# Tuning a nanobody against a Flavobacteriaceae carboxypeptidase regulatory-like domain

The surface this nanobody covers is a patch of beta strands and adjoining loops, with exposed tyrosines among polar and acidic side chains. It belongs to a carboxypeptidase regulatory-like domain-containing protein from Flavobacteriaceae, and the sequence used may represent only one domain. All structures here are computed, and the changes in binding are estimates that no experiment has checked.

Target sequence: MTGNKTITIAVLLVTLSSCISRLEQHALYGTVVNMQKHPIANCTIGETTTDSSGYFYLPEKRYNQFLLSELFIMEAPPIAYNIPVKKEGYKTTYISFINPRGGGTKKGASRNLDTIYLKKKINYRTNE

Starting nanobody: QVQLQESGGGLVQAGGSLRLSCAASGSISDFLFIDWDRQAPGKQRELVATIYLDGSTNYADSVKGRFTISRDNAKNTVYLQMNSLKPEDTAVYYCNAKRPKGGHTLESYWGQGTQVTVSS

The predicted pose of the binder on its target:
């Protein structure tokens, strides 16, 4: 009797603690260049920087959601991100994404951003 | 640890063609960027072509329309098809491949280079 109640409680606790993993942010990769198509090293993109060839990589971000919370939610939460691409002397540009229907549960989501162009800031000292 | 070995270089007449190969000692399926670079004597190394993980490509303006980069994941090999070769294409050609290394950094691998000489 005690063993059956312990097994039943353990199965219930595992079921209540079950999670699914959902996409928060794609893995992002690409190249950052100036308007002359020359690579820009050490450009900041979220937690990463571009290398000497202007390449960058941000890993996929995911979050865990309890399985029982899915029973009360008819649709996945929206996914959105707006990541600044920063380099001193350049205008900041952004990597943006929005999907109102959510990010799904499949792992390995990535976006090839190809080439991101940064424009130099205008030098107001020379123009008065 | 992946090692890259270039081959297919040599002497060719202007207007001719060569196909360079970059053979990897392991899988290339997780490489985000695979490049061909070249360096002529007394000049800085320049990027020639890039192929991304998803198969998309980019080329330097000096080779666009003449060179084609491709990858064969089953053979763990990347190719550079060079057509309409010019004396200005004479250089040592290097392959370079980059993949994620823990967190947010890229790990880079270089080949030893292969000489391409285009005679007029």
């Amino acid at each position: 009797m005690t063993g059956n109640k312990t097994i039943t409680i353990a199965v219930l606790l595992v079921t209540l603690s079950s999670c699914i993993s959902r996409l928060e942010q794609h893995a992002l990769y690409g190249t950052v260049v100036n308007m002359q198509k020359h690579p820009i090293a050490n450009c900041t993109i979220g937690e990463t920087t571009t290398d000497s060839s202007g390449y960058f990589y941000l890993p996929e971000k995911r979050y865990n959601q309890f399985l029982l919370s899915e029973l009360f939610i008819m649709e996945a939460p929206p996914i959105a991100y707006n990541i600044p691409v920063k380099k001193e002397g350049y205008k900041t540009t952004y990597i943006s994404f929005i999907n109102p229907r959510g990010g799904g549960t499949k792992k390995g989501a990535s976006r090839n951003l190809d080439t991101i162009y940064l424009k130099k800031k205008i030098n107001y000292r020379t123009n008065e | 640890q992946v090692q890259l070995q270039e081959s297919g270089g040599g002497l060719v007449q202007a207007g001719g063609s060569l196909r360079l190969s970059c053979a990897a000692s392991g899988s290339i399926s997780d490489f985000l960027f695979i490049d061909w670079d070249r360096q002529a004597p007394g000049k800085q190394r320049e990027l020639v072509a890039t192929i991304y993980l998803d198969g998309s490509t980019n080329y330097a303006d000096s080779v666009k329309g003449r060179f084609t980069i491709s990858r064969d994941n089953a053979k763990n090999t990347v190719y550079l098809q060079m057509n309409s070769l010019k004396p200005e294409d004479t250089a040592v050609y290097y392959c370079n491949a980059k993949r994620p290394k823990g967190g947010h950094t890229l790990e880079s691998y270089w080949g030893q280079g292969t000489q391409v000489t285009v005679s007029s």

Residues are numbered sequentially along each chain, not by an antibody scheme. Each trial mutates the current lead, meaning the best design so far, and is compared with it.

## Trial 1: phenylalanine 33 to tyrosine and aspartate 54 to tyrosine

With both mutations, predicted affinity falls sharply. In the starting nanobody, Phe33 in CDR1 rests against target Tyr29, Gly30 and Tyr55, while Asp54 in CDR2 hydrogen bonds to target Asn112. The variant has no reliable modeled pose. An added hydroxyl at 33 might not fit, or the ring at 54 might disrupt the polar contact, but their effects cannot be separated. Both are dropped.

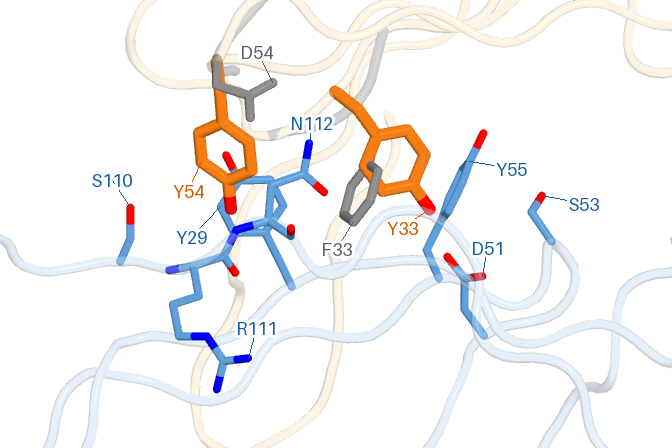
Phenylalanine 33 to tyrosine and aspartate 54 to tyrosine, laid onto the earlier pose near target Tyr29, Tyr55 and Asn112, with old side chains gray, new ones orange and target residues blue. These views use one predicted model apiece and draw its polar contacts as dashes; the text counts only contacts that most of the models share.

## Trial 2: leucine 53 to arginine

Predicted affinity holds about steady. Leu53 in CDR2 lies against target Tyr29, whereas arginine only grazes Tyr29 and Ser110. Giving up that packing costs little, which suggests a peripheral position where a flexible, charged side chain can turn toward solvent. The current lead keeps leucine.

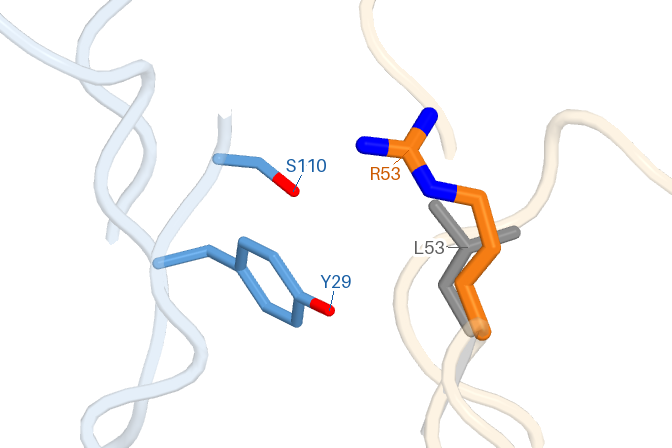
Leucine 53 to arginine, with target Tyr29 and Ser110.

## Trial 3: leucine 53 to tryptophan

This variant is expected to be a weaker binder. No dependable pose shows what replaces the leucine's contact with target Tyr29. Since arginine is tolerated, losing leucine is unlikely to be the whole problem; the broad, rigid indole may simply be harder to accommodate. Leucine stays.

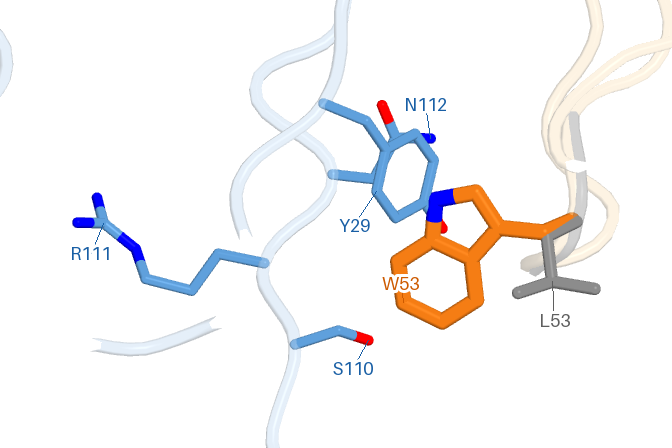
Leucine 53 to tryptophan, laid onto the earlier pose beside target Tyr29, Ser110 and Asn112.

## Trial 4: phenylalanine 33 to tryptophan

Predicted affinity falls a long way, and the variant cannot be placed on the target with confidence. Phe33 sits against target Gly30, between Tyr29 and Tyr55. Because glycine has no side chain, a ring can approach the backbone closely there, and I suspect this space suits a phenyl group but not the larger indole. The mutation is discarded.

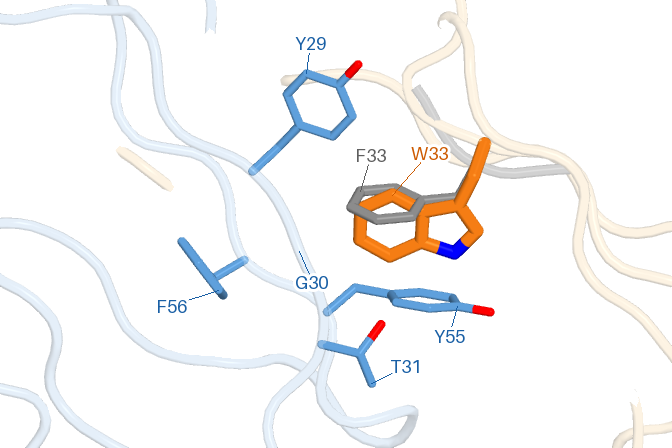
Phenylalanine 33 to tryptophan, laid onto the earlier pose near target Tyr29, Gly30 and Tyr55.

## Trial 5: leucine 32 to tyrosine

The result is expected to be a stronger binder. Leu32 in CDR1 contacts target Tyr29 and Tyr57, and the new tyrosine keeps the same partners. A flat aromatic side chain plausibly covers those rings better than branched leucine does. Elsewhere, the nanobody's His104 loses its packing against target Thr48, but the balance is favorable, and this becomes the current lead.

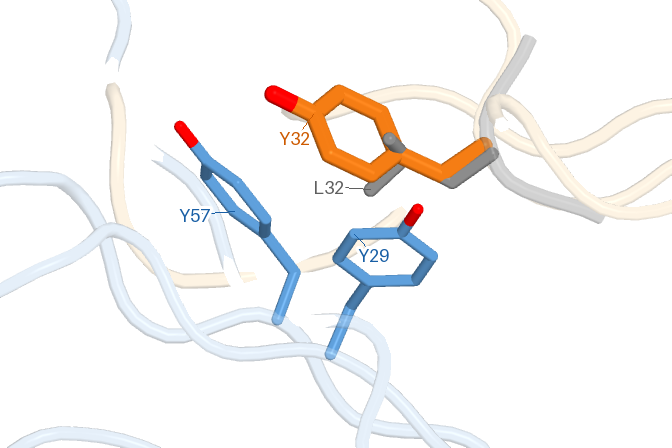
Leucine 32 to tyrosine, with target Tyr29 and Tyr57.

## Trial 6: leucine 106 to proline

Here predicted affinity falls steeply. Leu106 in CDR3 lies across target Tyr55, Phe56 and Tyr57, and the proline variant yields no trustworthy pose. Proline has less reach and restricts the backbone, so it could both strip away hydrophobic contact and distort the loop. Leu106 is retained.

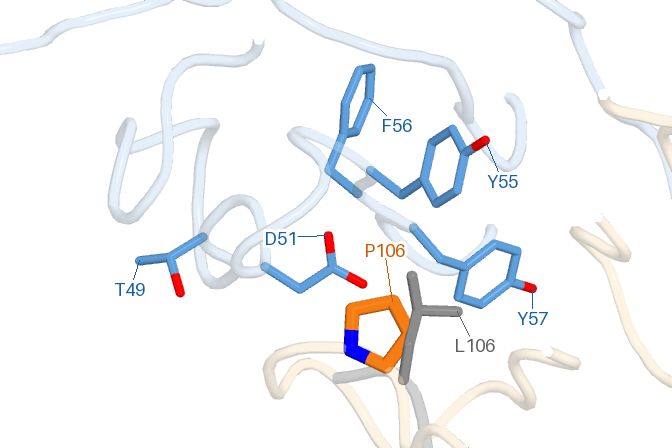
Leucine 106 to proline, with target Tyr55, Phe56 and Tyr57.

## Trial 7: phenylalanine 33 to aspartate

A much weaker binder is expected, and its pose is uncertain. The mutation removes the ring that meets target Tyr29, Gly30 and Tyr55 and substitutes a short carboxylate, which is costly to take out of water. Since tryptophan also fares badly, the site seems to need both nonpolar character and a particular size. Phe33 stays.

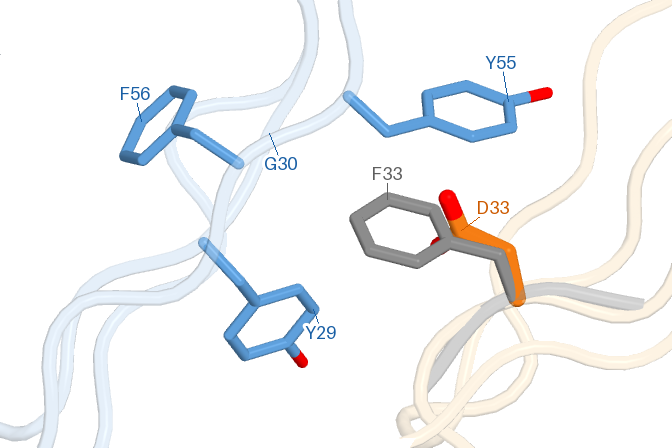
Phenylalanine 33 to aspartate, laid onto the earlier pose near target Tyr29, Gly30 and Tyr55.

## Trial 8: asparagine 58 to threonine and proline 100 to tyrosine

Together these make predicted affinity fall heavily. In the current lead, Asn58 in CDR2 only brushes target Asp114 and Thr115, while Pro100 in CDR3 sits against target Tyr57. The variant gives no reliable pose. Replacing proline could loosen the loop or crowd Tyr57, but threonine may also contribute. Neither mutation is kept.

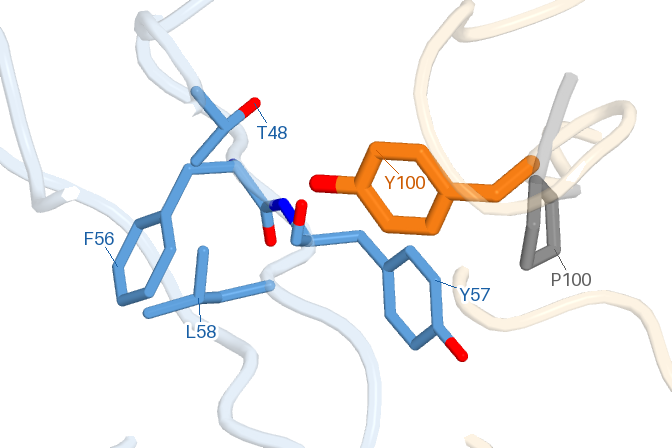
Proline 100 to tyrosine, laid onto the earlier pose near target Phe56, Tyr57 and Leu58.

## Trial 9: asparagine 58 to lysine and lysine 98 to arginine

Predicted affinity rises with this pair. Where Asn58 makes only a glancing contact, the longer lysine hydrogen bonds to target Thr115. In CDR3, Arg98 preserves the old lysine's salt bridge to target Asp51 and its packing against Tyr55, and adds a hydrogen bond to Ser53. That fits a guanidinium group's ability to serve several acceptors at once. The nanobody's His104 also regains its packing with target Thr48. Either mutation, or both, could account for the gain, and both enter the current lead.

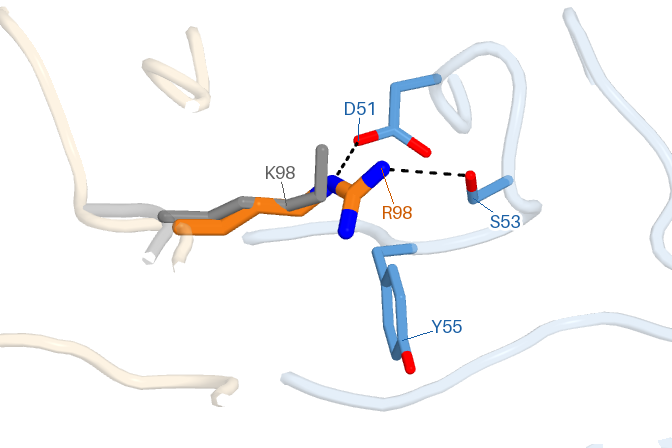
Lysine 98 to arginine, with target Asp51, Ser53 and Tyr55.

## Trial 10: aspartate 35 to proline

This design is expected to be a stronger binder. Asp35, at the end of CDR1, both touches target Tyr55 and hydrogen bonds to it. Proline keeps only the packing, and the nanobody's Thr50 loses its own hydrogen bond to Tyr55 too. The lost bonds do not explain a gain. Possibly they never repay the cost of partly burying a charge, making a small nonpolar ring the better neighbor. Pro35 is carried forward.

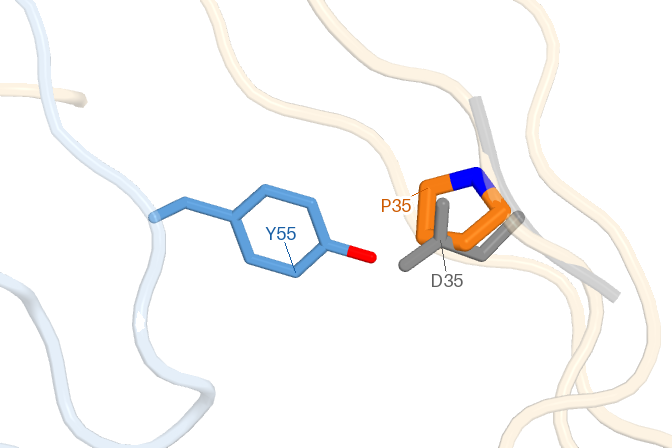
Aspartate 35 to proline, with target Tyr55.

## Trial 11: phenylalanine 33 to histidine

The change brings a large fall in predicted affinity, with no convincing pose. Histidine is aromatic, but smaller and more polar than the phenyl ring that fits against target Tyr29, Gly30 and Tyr55. Alongside the tryptophan and aspartate results, this suggests that shape and hydrophobicity both matter here. The current lead keeps Phe33.

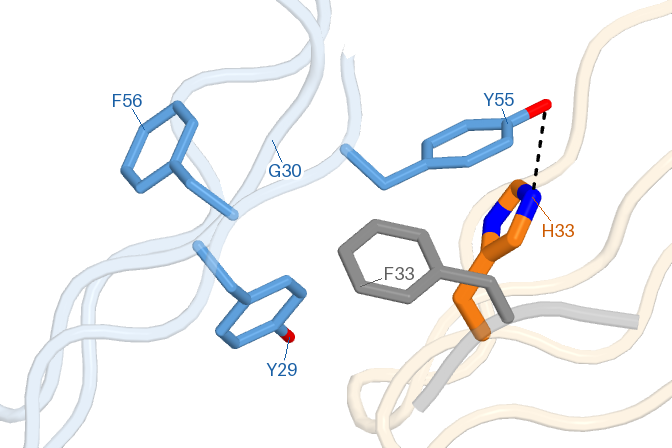
Phenylalanine 33 to histidine, with target Tyr29, Gly30 and Tyr55.

## Trial 12: threonine 50 to leucine

Predicted affinity rises. Without its earlier hydrogen bond, Thr50 in CDR2 hardly reaches target Tyr55, whereas leucine settles against it. Nearby, the nanobody's Tyr52 gains a hydrogen bond to the backbone of target Asp114. As at position 35, a nonpolar neighbor seems to suit Tyr55, although the new bond may help as well. Leu50 joins the current lead.

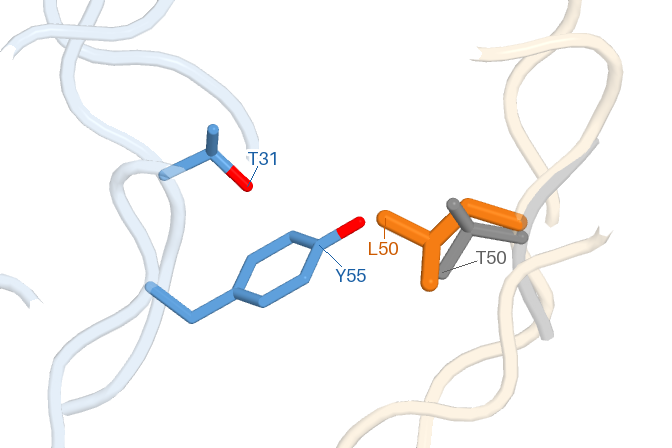
Threonine 50 to leucine, with target Thr31 and Tyr55.

## Trial 13: tyrosine 52 to asparagine and histidine 104 to phenylalanine

The double mutant is expected to be a far weaker binder. Tyr52 in CDR2 contacts target Tyr29, Asn112 and Asp114, hydrogen bonding to both the side chain and backbone of Asp114. His104 in CDR3 lies against target Glu47, Thr48 and Pro59, with backbone-mediated hydrogen bonds to Glu47 and Thr48. Asparagine lacks tyrosine's reach, and phenylalanine's ring lacks histidine's hydrogen bonding groups. With no dependable pose and no single mutants, either could be responsible. Both are dropped.

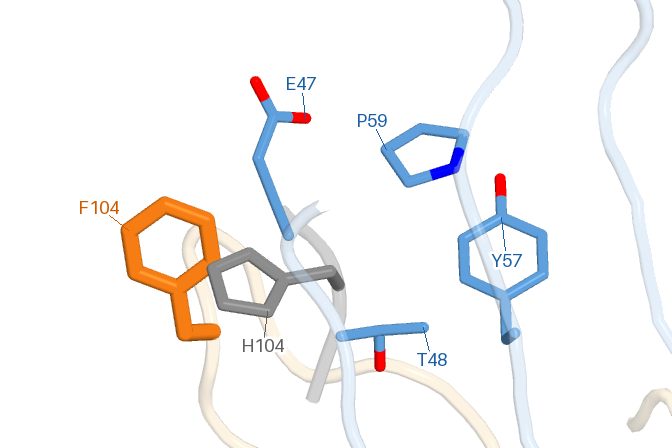
Histidine 104 to phenylalanine, laid onto the earlier pose near target Glu47, Thr48 and Pro59.

## Trial 14: serine 56 to glycine

Predicted affinity is essentially unchanged. Ser56 in CDR2 hydrogen bonds to target Asn112, while glycine makes no lasting contact. The bond appears to be worth little, perhaps because water can replace it and the nanobody's Asp54 also engages Asn112. Serine remains.

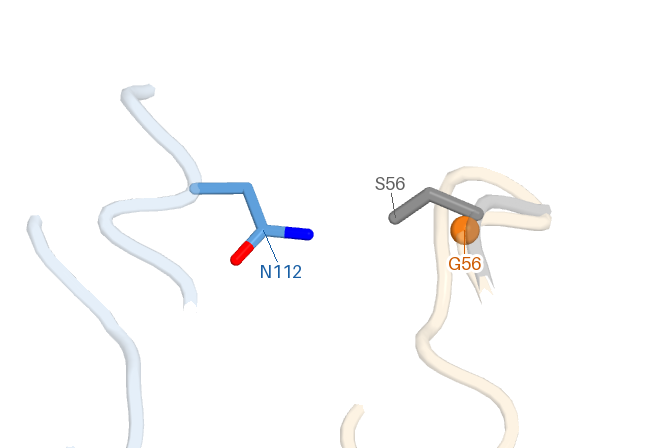
Serine 56 to glycine, with target Asn112.

## Trial 15: threonine 105 to lysine

This variant is expected to bind about as well as the current lead. Neither threonine nor lysine at this CDR3 position touches the target consistently. The side chain probably faces solvent, where added length and charge matter little. The mutation is not adopted.

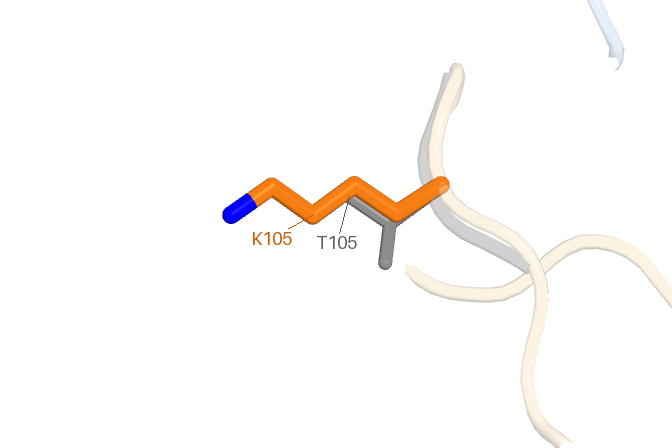
Threonine 105 to lysine, with no target residue close enough to draw.

## The overall best design

The best design comes from trial 12 and carries Tyr32, Pro35, Leu50, Lys58 and Arg98. It is expected to be a much stronger binder than the starting nanobody, and its interface is modeled with confidence. That model also shows a salt bridge from framework Asp61 to target Lys37.

Final nanobody: QVQLQESGGGLVQAGGSLRLSCAASGSISDFYFIPWDRQAPGKQRELVALIYLDGSTKYADSVKGRFTISRDNAKNTVYLQMNSLKPEDTAVYYCNARRPKGGHTLESYWGQGTQVTVSS

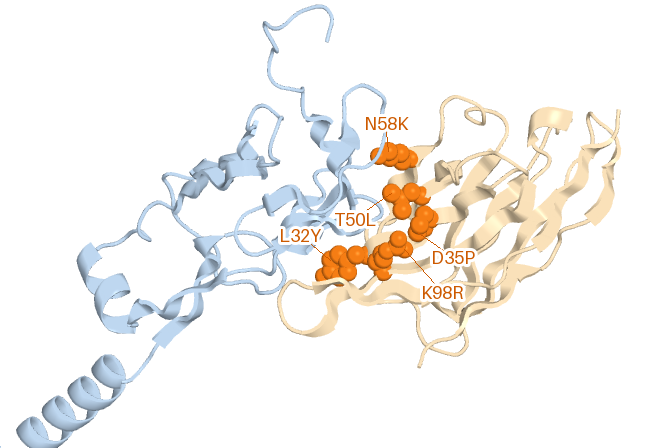
The whole final complex, with the target pale blue, the nanobody pale orange and side chains that differ from the start as orange spheres.

## What this target wants from a binder

The predictions favor covering target Tyr29, Tyr55 and Tyr57 with well-fitted aromatic and nonpolar side chains. On the nanobody, that means tyrosine at 32, phenylalanine at 33, proline at 35 and leucine at 50 and 106. Around Tyr55, nonpolar packing comes out ahead of the original hydrogen bonds.

At the polar rim, the models favor nanobody Arg98 facing target Asp51 and Ser53 together with Lys58 reaching target Thr115, though these are tested only as a pair. The nanobody's Tyr52, Asp54, Pro100 and His104 are sensible to preserve, with the caveat that each is changed only in a double mutant.

The predictions argue against larger, more polar or charged replacements for nanobody Phe33, against tryptophan at 53 and against proline at 106. Arginine at 53, glycine at 56 and lysine at 105 appear tolerated, but offer no predicted gain.